Interviewer: The surface this nanobody covers is a patch of helices and loops on MoeB, a molybdopterin biosynthesis protein from Planctomycetota.

The target sequence is MPDRMWNALTIAAVVIAANAGFAAEHTKDTLPQVKEALGNGKAVLVDVREKSEWNEGHLKQATLLPLSDLDSQIRSGAVAKSYAKDKVLYVHCAAGGRCLQAADSLKKAGYDVRPLAQGYDELVKNGFPVAK

The starting binder is QVQLVESGGGLVQAGGSLRLSCAASGYVSSIEFIGWFRQAPGKEREGVAAMTPGIINTLYADSVKGRFTISRDKGKNTVYLQMDSLKPEDTATYYCAAELPRLSSGDGFQWGQGTQVTVSS

Structure prediction before any mutation:
Amino acid sequence: MPDRMWNALTIAAVVIAANAGFAAEHTKDTLPQVKEALGNGKAVLVDVREKSEWNEGHLKQATLLPLSDLDSQIRSGAVAKSYAKDKVLYVHCAAGGRCLQAADSLKKAGYDVRPLAQGYDELVKNGFPVAK
Amino acid sequence: QVQLVESGGGLVQAGGSLRLSCAASGYVSSIEFIGWFRQAPGKEREGVAAMTPGIINTLYADSVKGRFTISRDKGKNTVYLQMDSLKPEDTATYYCAAELPRLSSGDGFQWGQGTQVTVSS
Repeated sequence: MPDRMWNALTIAAVVIAANAGFAAEHTKDTLPQVKEALGNGKAVLVDVREKSEWNEGHLKQATLLPLSDLDSQIRSGAVAKSYAKDKVLYVHCAAGGRCLQAADSLKKAGYDVRPLAQGYDELVKNGFPVAK
Repeated sequence: QVQLVESGGGLVQAGGSLRLSCAASGYVSSIEFIGWFRQAPGKEREGVAAMTPGIINTLYADSVKGRFTISRDKGKNTVYLQMDSLKPEDTATYYCAAELPRLSSGDGFQWGQGTQVTVSS
């Protein structure tokens, strides 16, 4: 009990880490690192564009979680059913903006979320396969 | 494509207020995300406030929540950042940025030129 104690030092470290995680920062992970993490099962790829954008074309490895639905899906427990907390969530959108907003919500829900600066078209150009 | 022009920066004493404006022109109906970022000397650029126009969803950095308010003037294609209770640590160059749909290849955010905010003690 005391050794796993809610010590002030442990609490201070958690607070500092939470405050350092600005939601508007894209990951510094390189695309080869992203591909490796997806391939070895350590990460999942989340597309936060709207359904209409997804229907026009989406990445084969991605699952759809539209930003417009995100907060309600977190509250309902649907995100928890879809994504394990021990996975890295790489998040992409059309150009890197909306994924910053999604990352803020998912980080507050306890995920290791890493928003990509590269949007859909750039990911396709960098060899991420498109779904049929 | 969209052009973004920031204005409203300046020198203000701690505890004061400023209102930044970001005027958008061009293909503005396509903006999916618009927000304010800032960069202080020697620091990395950080997000300050953002909105998704069609979703009624706003995002604030924890350091500015309760002091800064992002808003939009629908009729003028202008996004505002109302900055109240300013502190010396708010001193930075403030940039407006927007995300567009994937109609244009190669572009991530569209960035403005920036406006300086200096908060003196």

How should we read the comparisons?

Designer: Every structure and outcome here is computed, not measured. Each variant is compared with the parent, the best design so far. Numbering runs sequentially along each chain, without an antibody scheme.

Interviewer: Take p.Gly108Asn, in CDR3, where the glycine grazes target Ala95.

Designer: It underperforms in silico, with no reliable pose. There may be little room for a side chain here.

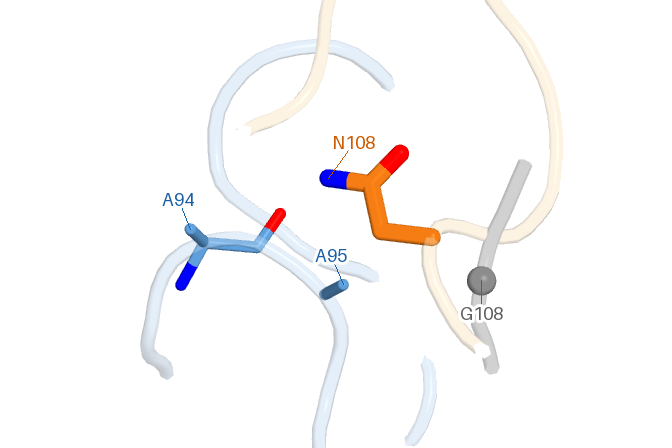
p.Gly108Asn overlaid on the parent's pose near target Ala94 and Ala95, with the old side chain gray, the new one orange and target residues blue. Here and below, any dashes link polar atoms that lie close in one sampled model; the discussion ignores those that don't recur across predictions.

Interviewer: In CDR2, Asn57 rests against target Gln101 and shares a backbone hydrogen bond with it. What about p.Asn57Thr?

Designer: That is computed to be unfavorable, and its placement is uncertain. Threonine branches close to the backbone, which may not suit this loop.

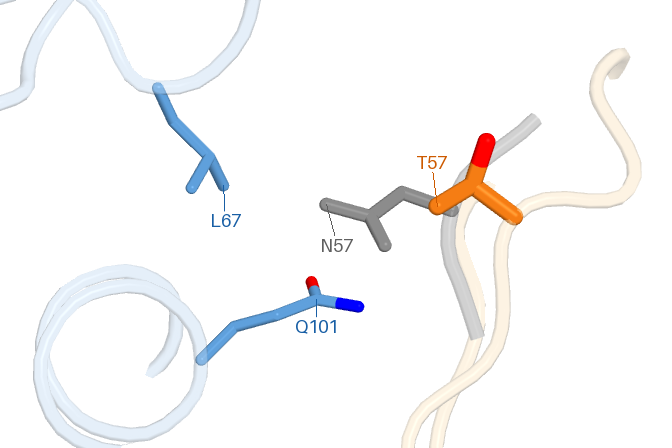
p.Asn57Thr overlaid on the parent's pose near target Leu67 and Gln101.

Interviewer: And p.Ile55Trp? This CDR2 isoleucine lies against target Leu67 and Ser68.

Designer: The variant underperforms in silico and finds no convincing pose. Tryptophan is probably too bulky.

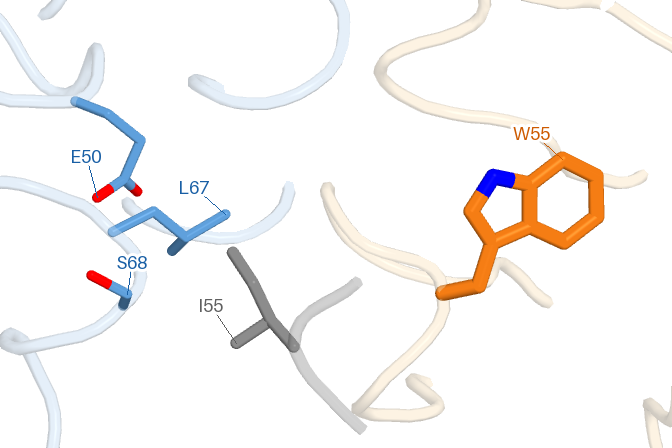
p.Ile55Trp overlaid on the parent's pose near target Leu67 and Ser68.

Interviewer: Consider p.Thr58Ser/p.Glu99Ile. Thr58 brushes target Gln101. Glu99, in CDR3, hydrogen-bonds to the target backbone at Ala94, Ala95, Gly97 and Arg98, and forms a salt bridge with that arginine.

Designer: The pair is computed to be unfavorable, without a dependable pose. Isoleucine cannot replace those polar contacts, a plausible cause, though neither mutation is tested alone.

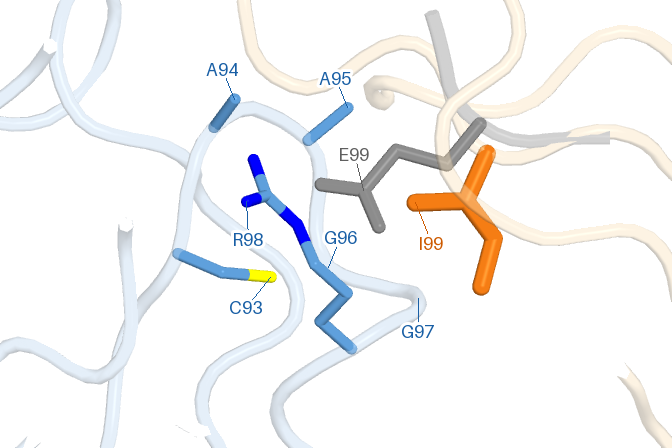
p.Glu99Ile overlaid on the parent's pose beside target Cys93 through Arg98.

Interviewer: What does p.Leu103Pro do? That CDR3 leucine has no consistent target contact.

Designer: It outperforms in silico and becomes the parent. The pose shifts, and proline lightly touches target Ala94 and Asp121. Binder Thr52 gains packing against target Leu67, and binder Glu99 against target Cys93 and Arg98. Proline may stiffen the loop in a useful shape.

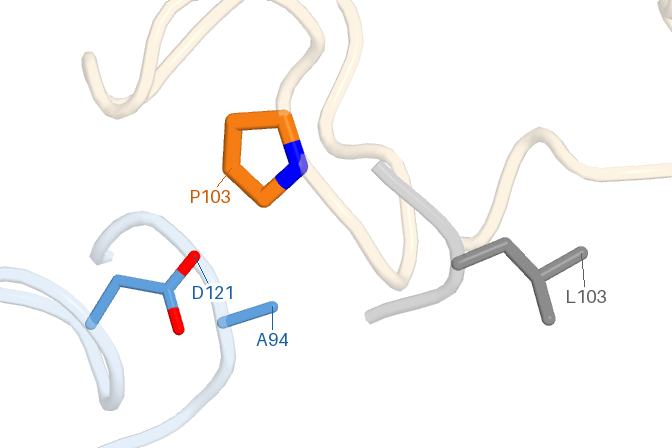
p.Leu103Pro near target Ala94 and Asp121, with the old binder overlaid on the new pose.

Interviewer: How about p.Leu59Asp/p.Pro101His? Leu59, in CDR2, nestles against target Phe22, Leu100, Gln101 and Asp104, while CDR3's Pro101 meets target Glu53.

Designer: This variant underperforms badly in silico, with no trustworthy pose. Aspartate would bring negative charge to a partly hydrophobic patch beside target Asp104, but losing the proline could also matter.

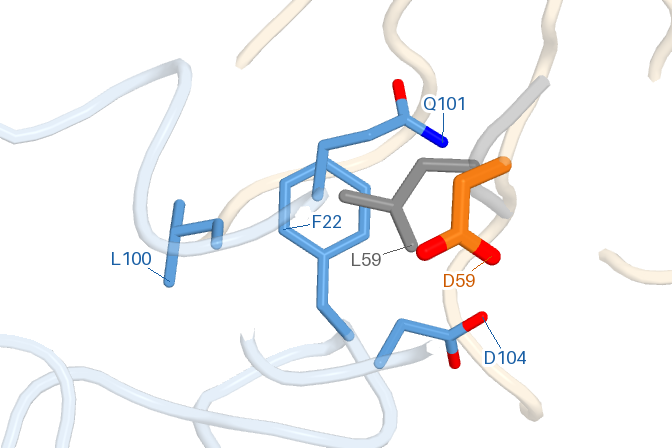
p.Leu59Asp overlaid on the parent's pose near target Phe22, Leu100, Gln101 and Asp104.

Interviewer: In CDR1, Glu32 packs against target Arg98 and forms a salt bridge with it, close to target Glu53. What happens with p.Glu32Gln?

Designer: The mutation is computed to be favorable and is carried forward. Glutamine keeps the packing and hydrogen-bonds to the arginine. Removing repulsion from target Glu53 probably outweighs losing the salt bridge.

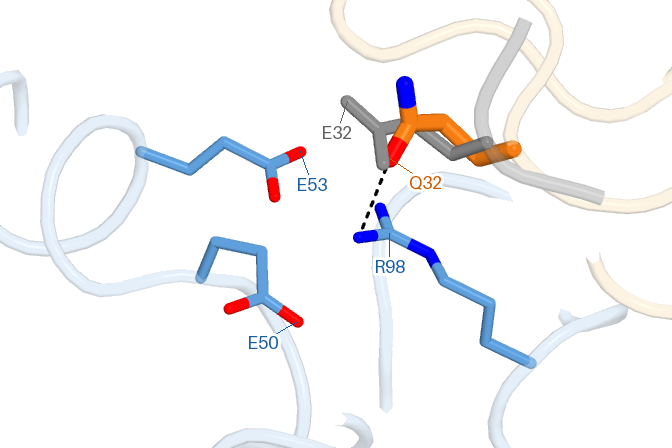
p.Glu32Gln near target Glu50, Glu53 and Arg98.

Interviewer: Its neighbor Phe33 sits on target Gly97 and Arg98. How does p.Phe33Trp fare?

Designer: It is computed to be strongly unfavorable, and no clear pose emerges. The space may be closely matched to a phenyl ring.

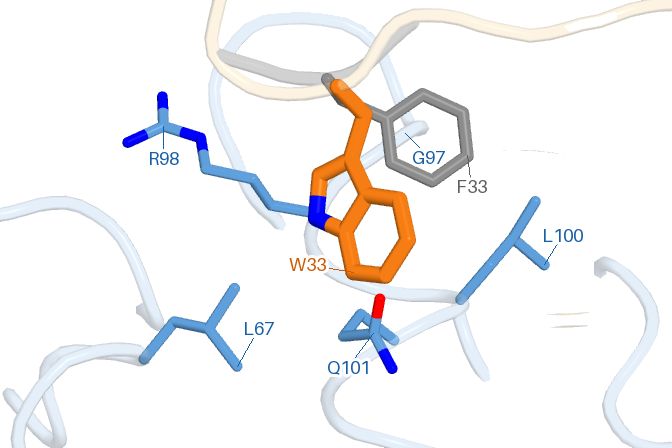
p.Phe33Trp overlaid on the parent's pose near target Gly97, Arg98 and Leu100.

Interviewer: And p.Phe33Leu/p.Gly106Ser, which changes that same phenylalanine and a CDR3 glycine grazing target Glu122?

Designer: It underperforms in silico by a wide margin, also without a reliable pose. Leucine may miss the ring's flat contact, although the serine could share the blame.

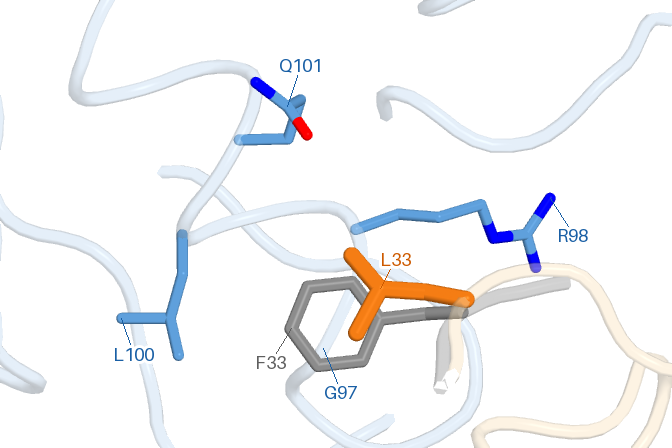
p.Phe33Leu overlaid on the parent's pose near target Gly97, Arg98 and Leu100.

Interviewer: Thr52, in CDR2, touches target Leu67 and hydrogen-bonds to target Gln101. What of p.Thr52Tyr?

Designer: That is computed to be highly unfavorable, leaving the placement uncertain. Tyrosine likely crowds a spot where a small hydroxyl-bearing side chain fits.

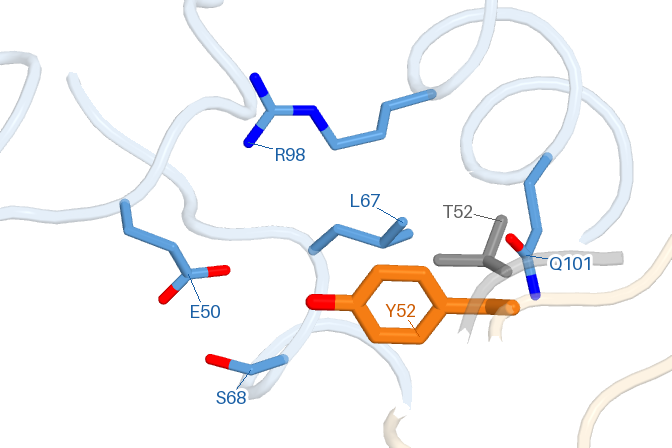
p.Thr52Tyr near target Leu67, Arg98 and Gln101.

Interviewer: In CDR3, Phe109 lies over target Gly96 and Gly97. What follows from p.Phe109Leu?

Designer: The variant greatly outperforms in silico and takes over as parent. Leucine's backbone hydrogen-bonds to that of target Ala95. Binder Pro103 now packs against that alanine and framework Phe37 against target Leu100, though binder Glu99 loses its bond to target Gly97. The smaller side chain may let the backbones approach more closely.

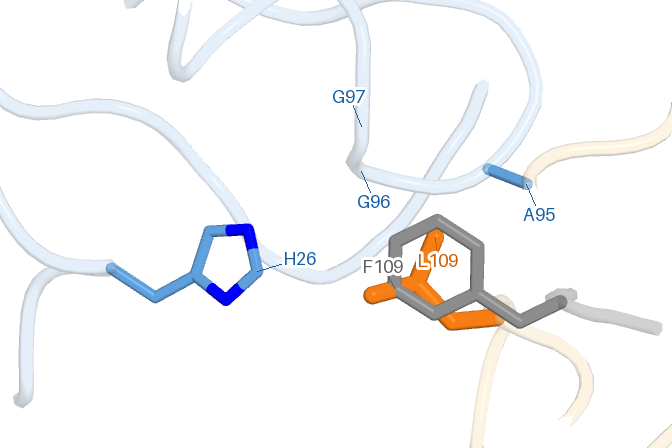
p.Phe109Leu near target Ala95, Gly96 and Gly97.

Interviewer: What about p.Leu59Ala, at the leucine contacting target Phe22, Leu100, Gln101 and Asp104?

Designer: It underperforms sharply in silico. Of those partners, alanine reaches only Gln101. Binder Glu99 regains its bond to target Gly97, but binder Leu109 loses its backbone bond. Leucine's hydrophobic bulk seems to help seat the whole interface.

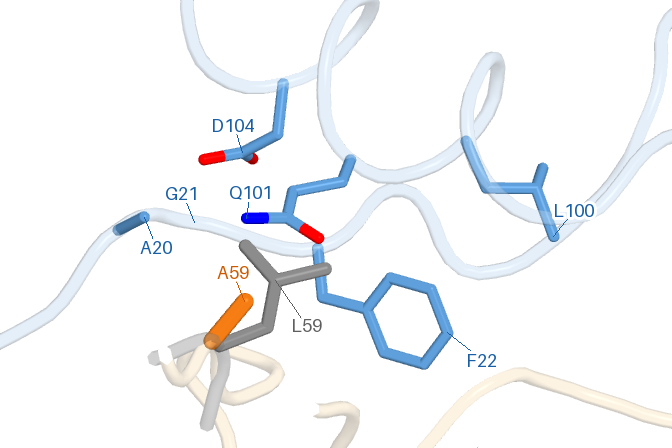
p.Leu59Ala near target Phe22, Leu100, Gln101 and Asp104.

Interviewer: Take p.Asn57Ser/p.Asp107Ala. Asn57 has its backbone hydrogen bond with target Gln101, and CDR3's Asp107 skims target Ala117.

Designer: Together they are computed to be favorable, and both are kept. Serine only brushes target Gln101, and alanine has no lasting contact. Elsewhere, binder Phe33 gains target Leu100, binder Ile55 gains target Ser68, and framework Gly47 forms a backbone bond with target Phe22, while binder Thr52 loses target Leu67. Smaller side chains may let the binder settle, but neither mutation can be credited alone.

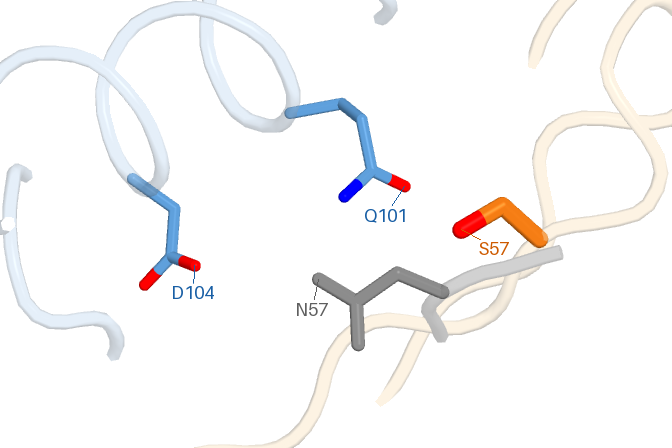
p.Asn57Ser near target Gln101 and Asp104.

Interviewer: And p.Leu59Arg? The leucine still touches target Phe22, Leu100, Gln101 and Asp104.

Designer: It is computed to be very unfavorable. Arginine forms salt bridges with target Asp71 and Asp104 and a hydrogen bond with target Ser105, but sits near positively charged target Lys108. Both it and binder Phe33 lose contact with target Leu100. As with alanine, the loss of hydrophobic packing probably dominates.

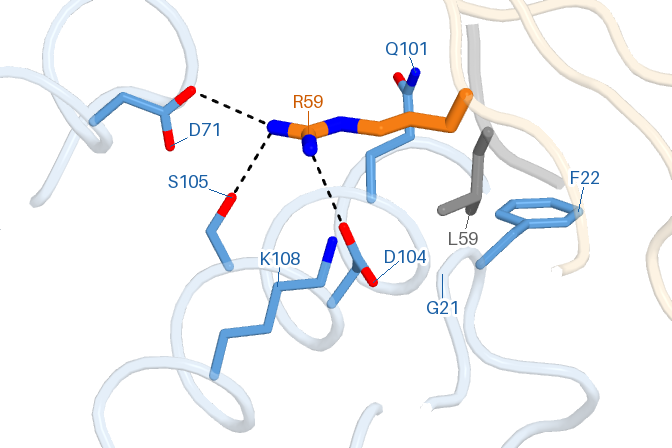
p.Leu59Arg near target Phe22, Asp71, Asp104, Ser105 and Lys108.

Interviewer: The binder's own Ser105, in CDR3, hydrogen-bonds to target Lys125. How does p.Ser105Asn compare?

Designer: It performs about the same in silico, so the parent stays. Asparagine only grazes the lysine, suggesting that the bond contributes little.

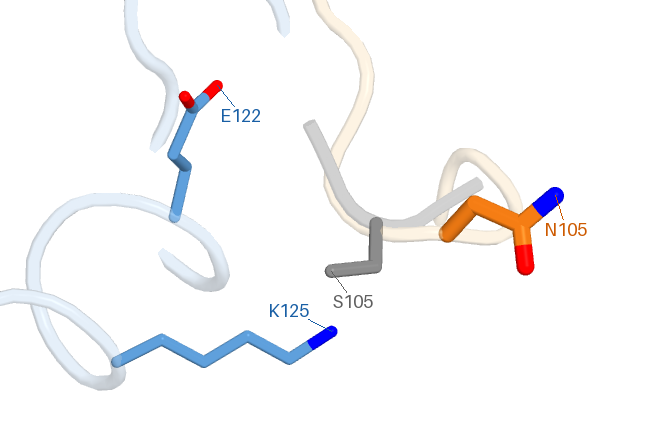
p.Ser105Asn near target Glu122 and Lys125.

Interviewer: Which design comes out best?

Designer: The one carrying p.Glu32Gln/p.Asn57Ser/p.Leu103Pro/p.Asp107Ala/p.Phe109Leu. It far outperforms the start in silico, with a confidently predicted interface.

Its sequence is QVQLVESGGGLVQAGGSLRLSCAASGYVSSIQFIGWFRQAPGKEREGVAAMTPGIISTLYADSVKGRFTISRDKGKNTVYLQMDSLKPEDTATYYCAAELPRPSSGAGLQWGQGTQVTVSS

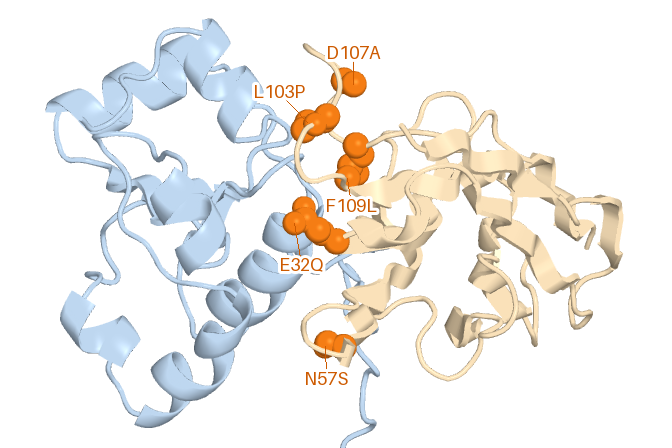
The final complex, with the target pale blue, the binder pale orange and side chains that differ from the start as orange spheres.

Interviewer: What does this target want from a binder?

Designer: The predictions favor close packing around target Phe22, Gly97 and Leu100, supplied by binder Leu59, Phe33 and Phe37. Against the target backbone from Ala94 to Arg98, they favor Glu99 as a hydrogen-bond acceptor, with Leu109 and Pro103 alongside. Binder position 32 does better polar but neutral, given the opposite charges of target Glu53 and Arg98.

They also favor keeping the binder's Thr52, Ile55 and Gly108, with Ser57 and Ala107 supported only as a pair. Avoid large aromatics at binder positions 52 and 55, tryptophan at 33, threonine at 57, and shrinking or charging Leu59, even when that adds salt bridges.